Biochemist: The target is a bacterial peptidyl-prolyl cis-trans isomerase, an enzyme that helps flip the peptide bond preceding proline. What is the site like?

Structural biologist: It combines strands bearing aromatic and polar side chains with surrounding loops and helices. Every structure and binding outcome here is predicted by computation, and none is measured.

Biochemist: The binder is a nanobody, numbered sequentially along its chain, as is the target.

Target sequence: MSVLYAAPPPALLAPAALHAQAPAVYGVEFTTTKGTFVVTVHRSWAPRGADRFYNLVRAGFYSGDEFFRVVKGFVVQFGISGYPAVSRAWQNATIKDDPVKASNTVGTITFADAGPSTRTTQVFINLGNNAANLDGQGFAPFGKVTSGMAVVQKLYGGYGEAVTQLQGEIATQGNAFLKKRFPRLDSVLRARVVRAH

Starting nanobody: QVQLVESGGGLVQPGGSLRLSCVDSRSILSIRIKNWYRQAPGKERELVAALYSPDLADYADSVKGRFTISRDNAKNTVYLQMRDLKPEDTAVYYCNLTRLEYDENAPWGQGTQVTVSS

Structure prediction before any mutation:
């Protein structure tokens, strides 16, 4: 059974309706092709990012997404939808920046962006201590991997940066493009909100 | 208009060396990922090197061990030191500065031609 053989969840086609405030602390369990890891989110670190991430997870955004950029010692990046219609709906659904309160250390999770106030859906997990490089650039972590960091470290990285410049193709062609061109990429099978204890 | 200016290309014999430069007139070098791409005639543009931090870089397999990316933030300049050049390195070379999302709409510069022939 594949989460990407059906139409996308209808809520994902209407980003403006997905604006619930997140709990102060919550967990997200990621089931992936390499195993399970858990992120603990601290809303106080980055409220706008934490709220966006909460809404995306609850709506099923990350299910079927591929870990399209894995650079050893730097980051694992994901959060481009496998459904082109969802990508079109979210491409301009930006949120304002959060101030940086937590540092970009190993295992922290942060939204990616293309400049000020351009965060939408893409996130990355730090695989190394990137604080000196990223904190001053305004990348504000909203959480940290608290279980299964070894799973994150095993995600397939053999394509390096080969996929990075093709993000537009991912957005317009979805997972069919990735499966054809980059068949060894790992995927999120499911992401769900869990209690933070 | 032109935000990045590449230079340092030229004609070189196999086994030779060149150092490419990319000057960023916007003074955003220190806050971006620094990339070099190349495009040979009839081929797609390909990433050659990326610099994430002073001590973390990634390279295409075809250039590992021969090319080195570096930067000088005081001069707003990124470098690509190319050694042991081969005919297959012949291409126009472009630099690009990115954050963690790739911006397909960012304009490319004119690039700098590298030609490796005997």
């Amino acid at each position: 059974m594949s989460v990407l053989y059906a139409a996308p969840p209808p809520a994902l086609l209407a980003p403006a309706a997905l604006h619930a405030q997140a709990p102060a602390v919550y967990g997200v369990e990621f089931t992936t092709t390499k195993g399970t890891f858990v992120v603990t989110v601290h809303r106080s670190w980055a409220p706008r990012g934490a709220d966006r991430f909460y809404n995306l997870v609850r709506a099923g955004f990350y299910s079927g997404d591929e870990f399209f950029r894995v650079v050893k010692g730097f980051v694992v990046q994901f959060g481009i939808s496998g459904y082109p219609a969802v990508s079109r709906a979210w491409q301009n659904a930006t949120i304002k920046d959060d101030p940086v309160k937590a540092s970009n250390t190993v295992g922290t999770i942060t939204f990616a962006d293309a400049g000020p106030s351009t965060r939408t859906t893409q996130v990355f997990i730090n695989l190394g201590n990137n604080a000196a490089n990223l904190d001053g650039q305004g990348f504000a972590p909203f959480g940290k991997v608290t279980s299964g960091m070894a799973v994150v470290q095993k995600l397939y990285g053999g394509y390096g940066e080969a996929v990075t410049q093709l993000q537009g193709e991912i957005a317009t062609q979805g997972n069919a493009f990735l499966k054809k061109r980059f068949p060894r990429l790992d995927s999120v099978l499911r992401a769900r909100v869990v209690r933070a204890h | 208009q032109v935000q990045l200016v590449e230079s340092g290309g030229g004609l070189v014999q196999p086994g030779g060396s060149l150092r490419l430069s990319c000057v960023d007139s916007r003074s955003i070098l220190s806050i971006r990922i620094k990339n070099w791409y190349r495009q040979a005639p009839g081929k797609e543009r390909e990433l050659v090197a990326a610099l994430y931090s002073p001590d973390l870089a990634d390279y295409a397999d075809s250039v590992k061990g021969r090319f080195t990316i570096s930067r000088d933030n005081a001069k707003n300049t990124v470098y690509l030191q190319m050694r042991d050049l081969k005919p297959e390195d012949t291409a126009v070379y472009y630099c690009n500065l990115t954050r963690l999302e790739y911006d397909e709409n960012a304009p490319w510069g004119q690039g700098t031609q590298v030609t490796v022939s005997s």

What affinity change is expected with tyrosine in place of Leu100, in the binder's CDR3?

Structural biologist: A predicted decrease. Leu100 nestles among the target's Phe74, Ala112, Phe124 and Phe139, while its backbone hydrogen-bonds to target Arg69 and Gln77. Tyrosine may be too bulky or polar for that pocket, though the variant cannot be placed reliably.

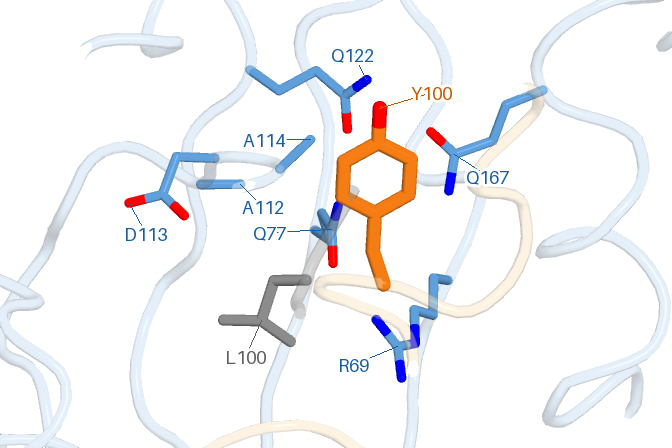
Tyrosine (orange) in place of Leu100 (gray), overlaid on the baseline pose, with target residues including Arg69, Gln77 and Ala112 in blue. The close-ups each come from a single predicted structure, whose polar contacts are dashed; the text follows the consensus of the predictions, so the two can differ.

Biochemist: Is binding worse or better with phenylalanine in place of Arg99, next door?

Structural biologist: Worse, by prediction. Arg99 forms a salt bridge with target Asp113 and a hydrogen bond to the backbone of target Gln137. The new arrangement is uncertain, but a phenyl ring can supply neither interaction.

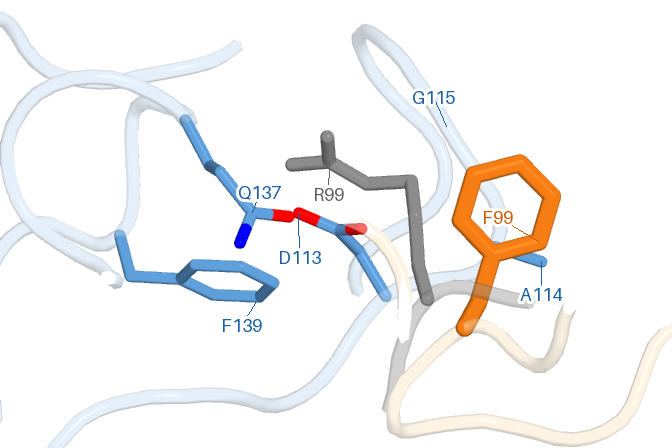
Phenylalanine in place of Arg99, with target Asp113, Gln137 and Phe139.

Biochemist: True or false: threonine in place of Ile31, isoleucine in place of Ser53 and lysine in place of Leu100 would together outperform the baseline.

Structural biologist: False, they are predicted to underperform it badly. Ile31 in CDR1 rests against target Gln137, and Ser53 in CDR2 grazes target Asn133. Burying a charge in the leucine's greasy pocket is a plausible cause, but there is no dependable pose and no edit is isolated.

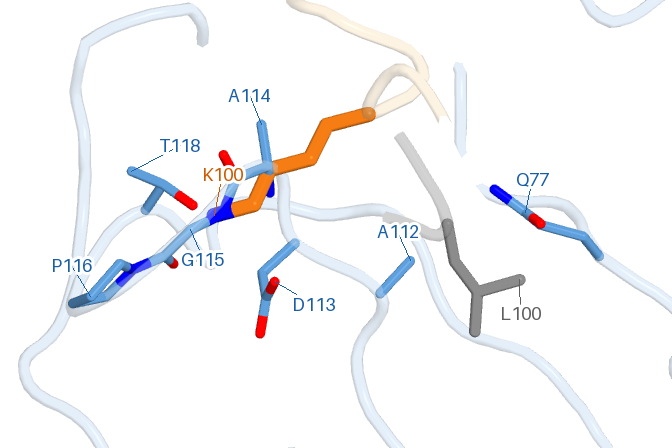
Lysine in place of Leu100, overlaid on the baseline pose, with target Gln77, Ala112 and Asp113.

Biochemist: Quick check on isoleucine in place of Tyr52, in CDR2: gain, loss or wash?

Structural biologist: A computed loss. Tyr52 lies against target Val71, Phe74 and Glu161, and hydrogen-bonds to that glutamate. Isoleucine's contacts are unresolved, but losing both ring and hydroxyl probably matters.

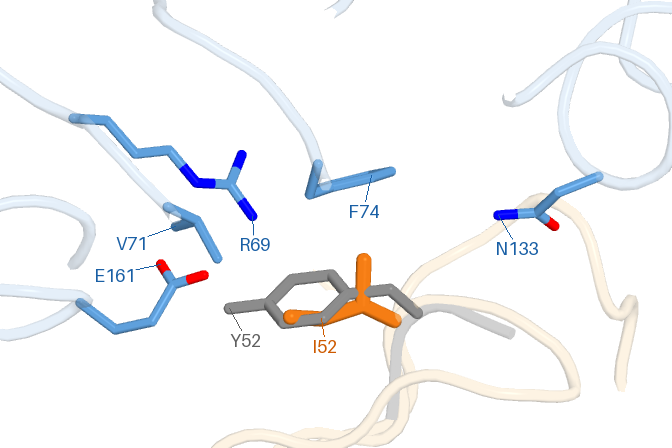
Isoleucine in place of Tyr52, overlaid on the baseline pose, with target Val71, Phe74 and Glu161.

Biochemist: Does the nanobody bind more tightly with aspartate in place of Ile33, histidine in place of Tyr52 and leucine in place of Ser53?

Structural biologist: No, predicted binding is weaker. Ile33 in CDR1 joins Tyr52 in covering target Phe74. More polar replacements may suit that aromatic surface poorly, although the variant's placement is too doubtful to confirm it.

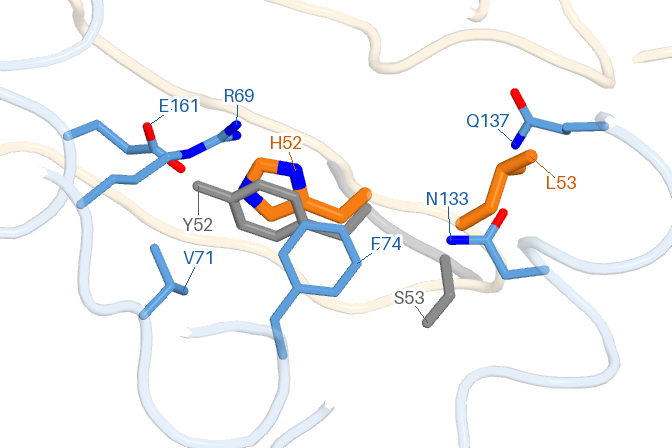
Histidine in place of Tyr52 and leucine in place of Ser53, overlaid on the baseline pose, with target Phe74 and Asn133.

Biochemist: What change is expected from histidine in place of Tyr52, arginine in place of Leu56 and tyrosine in place of Arg99?

Structural biologist: A decrease in modelled affinity. Leu56 in CDR2 leans on target Gly73 and Phe74, so this alters a nonpolar contact while removing the Tyr52 hydroxyl and Arg99 charge from the binder. No trustworthy pose emerges, and any of these could contribute.

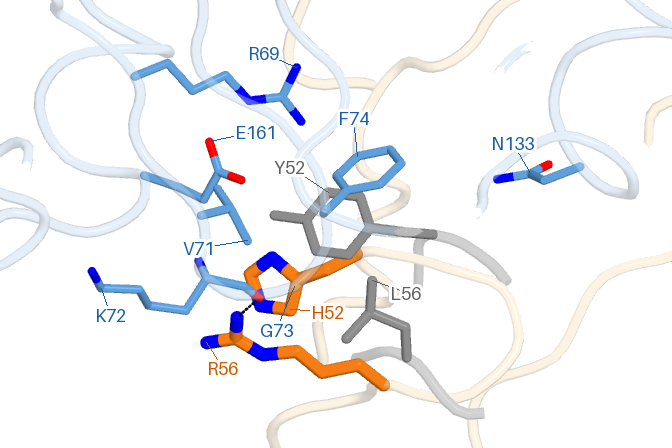
Histidine in place of Tyr52 and arginine in place of Leu56, with target Gly73, Phe74 and Glu161.

Biochemist: Worse or better with valine in place of Ile31, phenylalanine in place of Leu56 and glutamine in place of Leu100?

Structural biologist: Predicted to be worse. The first two edits stay hydrophobic, whereas glutamine offers a polar amide to the target's phenylalanine cluster. That mismatch is only a suspicion, since the edits come together and the new contacts are unknown.

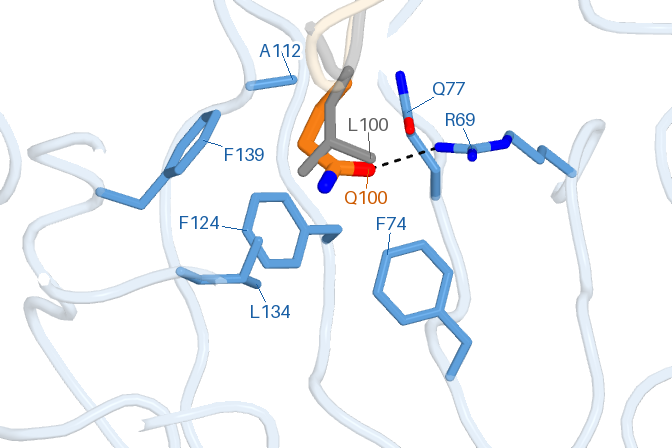
Glutamine in place of Leu100, with target Phe74, Phe124 and Phe139.

Biochemist: True or false: valine in place of Ile33, phenylalanine in place of Tyr52 and isoleucine in place of Ser53 would beat the baseline.

Structural biologist: False, the variant is expected to fall short. Phenylalanine lacks the hydroxyl for bonding to target Glu161, and valine has less reach toward target Phe74. Either might matter, but the geometry is unsettled.

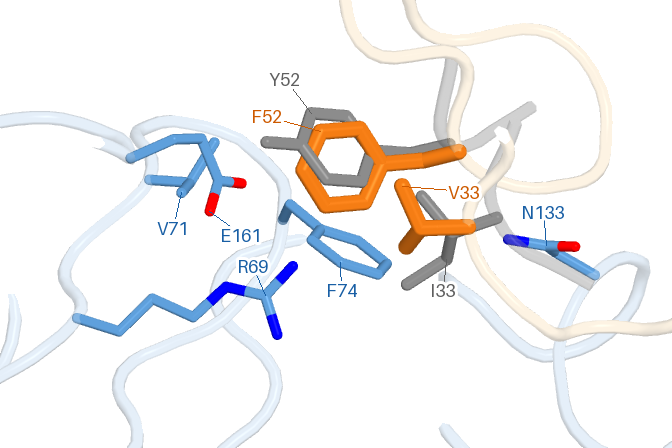
Phenylalanine in place of Tyr52 and valine in place of Ile33, overlaid on the baseline pose, with target Phe74 and Glu161.

Biochemist: Leucine in place of Tyr52, tryptophan in place of Arg99 and tyrosine in place of Glu101: gain, loss or wash?

Structural biologist: A large predicted loss. Glu101 in CDR3 pairs its backbone with that of target Asp113 and hydrogen-bonds to target Gln122. Each edit replaces a well-connected residue, and without a credible pose I cannot divide the blame.

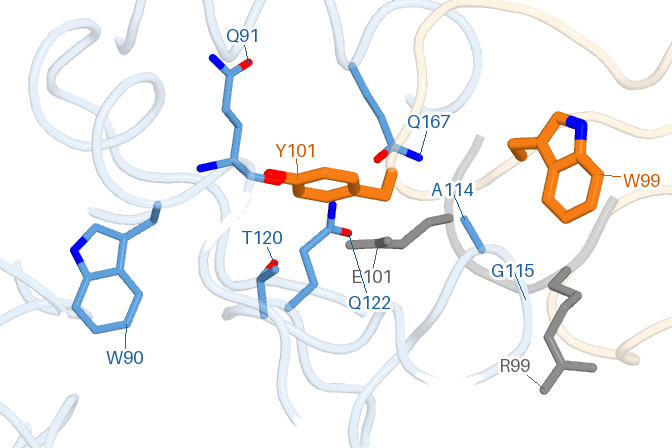
Tyrosine in place of Glu101 and tryptophan in place of Arg99, with target Ala114, Gly115 and Gln122.

Biochemist: Is binding tighter with aspartate in place of Ile33 and glycine in place of Glu104?

Structural biologist: No, it is modelled as weaker. Glu104 in CDR3 only brushes target Gly168. The variant has no reliable placement, but a charge beside target Phe74 could be costly, and glycine could loosen the loop.

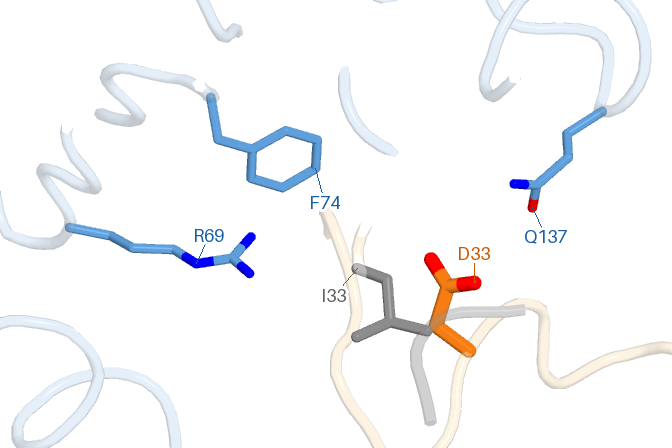
Aspartate in place of Ile33, with target Arg69, Phe74 and Gln137.

Biochemist: What is the expected effect of isoleucine in place of Leu29 and glycine in place of Ser30?

Structural biologist: Lower predicted affinity. Neither CDR1 residue has a persistent contact with the target, and the variant's pose is uncertain, so contacts do not explain this result.

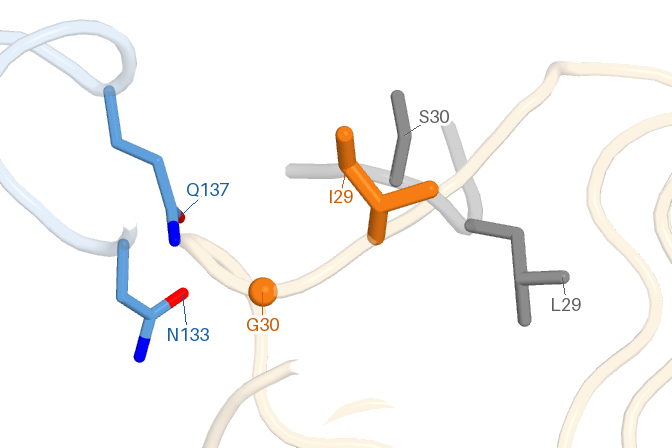
Isoleucine in place of Leu29 and glycine in place of Ser30, overlaid on the baseline pose, with target Asn133 and Gln137.

Biochemist: Is it worse or better with valine in place of Arg99, arginine in place of Leu100 and phenylalanine in place of Tyr102?

Structural biologist: Worse in the prediction. Tyr102 in CDR3 lies along target Gln165 and Gln167, and phenylalanine retains its ring. The other edits remove a salt bridge and put a charge on the pocket residue. Those seem likelier causes, though the new contacts cannot be read.

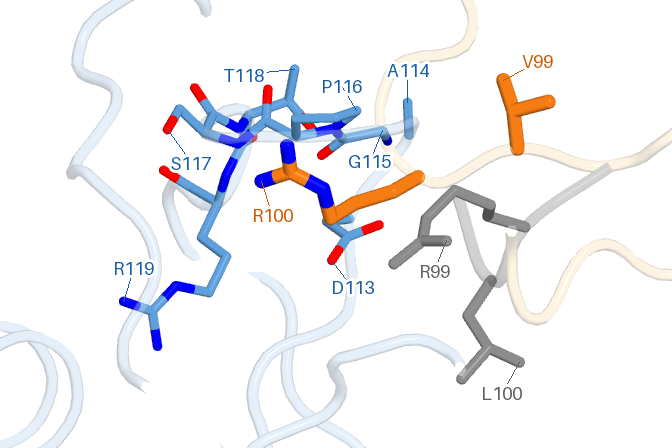
Arginine in place of Leu100 and valine in place of Arg99, overlaid on the baseline pose, with target Asp113, Ala114 and Gly115.

Biochemist: True or false: lysine in place of Glu101 would outperform the baseline.

Structural biologist: True, it is predicted to bind better, and it becomes the baseline. Lysine keeps the backbone pairing with target Asp113 and trades the hydrogen bond to target Gln122 for bonds to target Thr120 and the Thr118 backbone. Binder Tyr102 also gains a backbone hydrogen bond to target Gln167. A positive charge near the aspartate may help too.

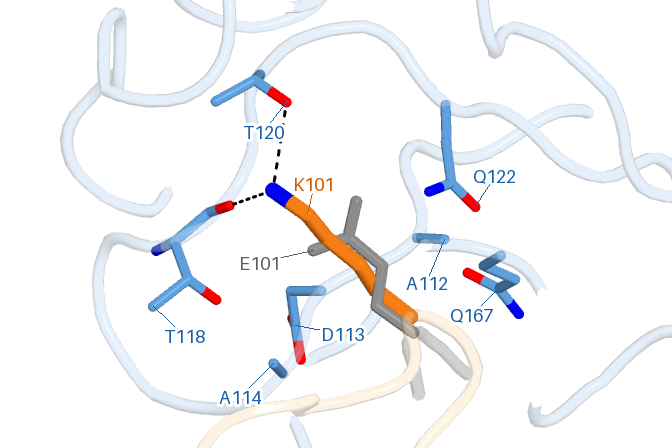
Lysine in place of Glu101, with target Asp113, Thr118, Thr120 and Gln122.

Biochemist: On that baseline, glycine in place of Arg99 and isoleucine in place of Leu100: gain, loss or wash?

Structural biologist: A large computed loss. Isoleucine still occupies the hydrophobic pocket, with a backbone hydrogen bond gained to target Asp113 and one lost to target Gln77. Glycine hardly reaches the aspartate, and binder Tyr102 loses its new bond. The missing arginine looks the likelier cause, though it is not isolated.

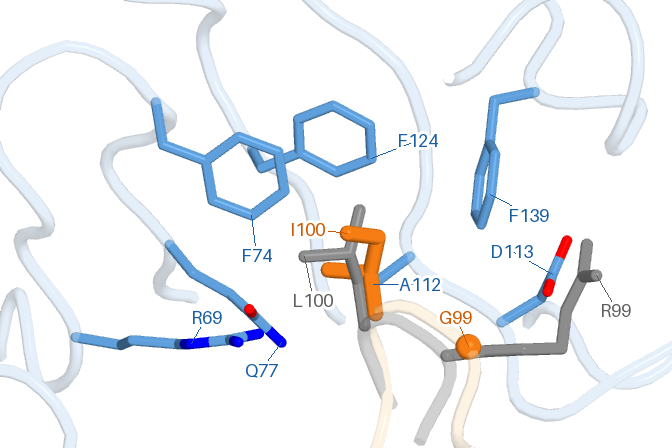
Isoleucine in place of Leu100 and glycine in place of Arg99, with target Phe74, Asp113 and Phe139.

Biochemist: Does asparagine in place of Arg99 tighten binding?

Structural biologist: No, predicted binding is far weaker. The pose is unresolved, but a short, neutral amide cannot reproduce the salt bridge to target Asp113. Polarity alone seems insufficient here, with length and charge probably mattering.

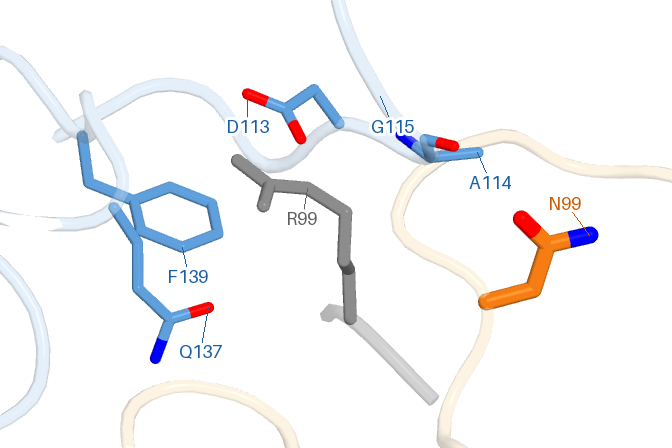
Asparagine in place of Arg99, overlaid on the baseline pose, with target Asp113, Gln137 and Phe139.

Biochemist: What affinity change is expected with lysine in place of Leu56 and glutamine in place of Tyr102?

Structural biologist: A large predicted decrease. Glutamine adds hydrogen bonds to the backbones of target Gln165 and Gln167, but lysine gives up the contact with target Phe74 and the nanobody shifts. Binder Ile33 leaves that ring too, and framework Tyr37 and Arg45 lose their hold on target Gln165. New contacts, including those with target Leu134 and Thr164, apparently fail to compensate.

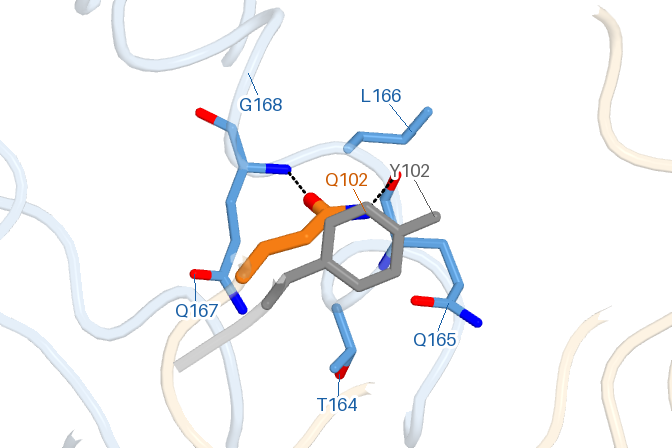
Glutamine in place of Tyr102, with target Gln165 and Gln167.

Biochemist: Worse or better with glycine in place of Ser30, tyrosine in place of Asp58 and glutamate in place of Lys101?

Structural biologist: Better, as modelled, and all three edits enter the baseline. Asp58 in CDR2 only skims target Gly160 and Glu161, whereas tyrosine settles against both and removes a negative charge near that glutamate. Binder Gly30 makes no lasting contact, and the restored Glu101 gives up the threonine bonds to rest against target Gln122. I suspect the tyrosine drives the gain, but no variant isolates it.

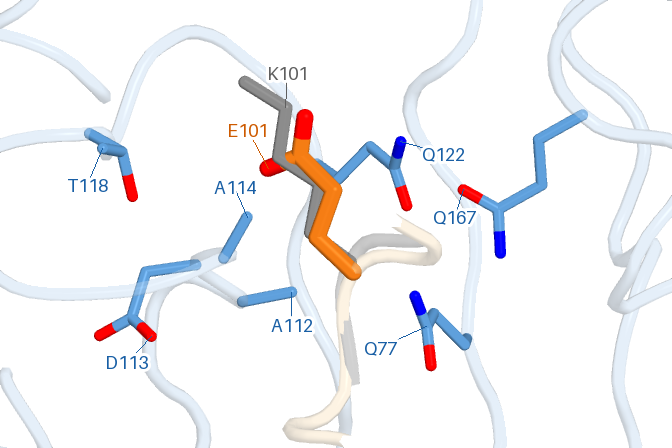
Glutamate in place of Lys101, with target Asp113, Thr118 and Gln122.

Biochemist: True or false: serine in place of Gly30 and phenylalanine in place of Tyr102 would outperform that baseline.

Structural biologist: True, predicted binding improves, and both are kept. Serine lightly touches target Gln137, while phenylalanine lies against target Gln165 and Gln167 as tyrosine does. Binder Glu104 now approaches target Glu169, a potentially repulsive pairing, so the contacts do not clearly explain the gain.

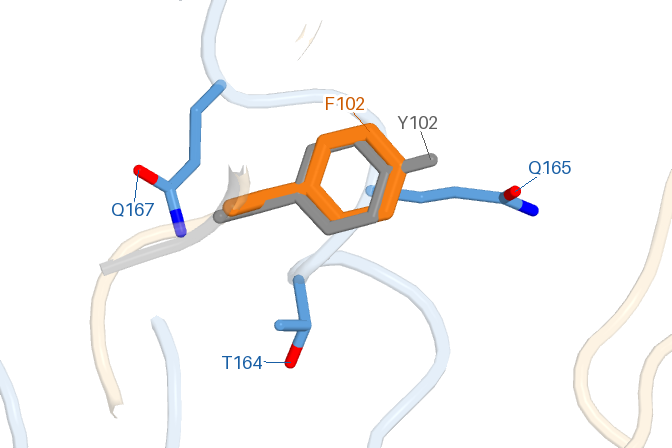
Phenylalanine in place of Tyr102, with target Thr164, Gln165 and Gln167.

Biochemist: Which design comes out best overall?

Structural biologist: That one, with a confidently modelled interface and far better predicted binding than the start. Its net edits are tyrosine in place of Asp58 and phenylalanine in place of Tyr102, since binder positions 30 and 101 have reverted.

Final sequence: QVQLVESGGGLVQPGGSLRLSCVDSRSILSIRIKNWYRQAPGKERELVAALYSPDLAYYADSVKGRFTISRDNAKNTVYLQMRDLKPEDTAVYYCNLTRLEFDENAPWGQGTQVTVSS

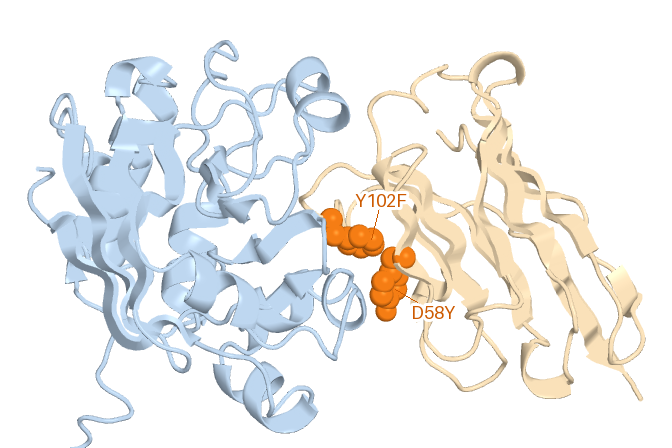
The whole final complex, with the target pale blue, the binder pale orange and the side chains differing from the start as orange spheres.

Biochemist: So what does this target want from a binder?

Structural biologist: The predictions favor a CDR3 anchored by Arg99, whose long, positive side chain reaches target Asp113, and Leu100, which fits among target Phe74, Phe124 and Phe139. Binder position 101 keeps its backbone pairing with either glutamate or lysine, and an aromatic ring at 102 suits target Gln165 and Gln167.

Around that core, they favor hydrophobic Ile33 and Leu56 against target Phe74, Tyr52 bonding to target Glu161, and probably Tyr58 against target Gly160 and Glu161. They argue against replacing the binder's Arg99 or Tyr52, putting bulky or polar groups at its position 100, and bringing charges to target Phe74, although several of those warnings rest on combined edits. Extra hydrogen bonds appear to be a poor trade when they come with disturbed hydrophobic packing.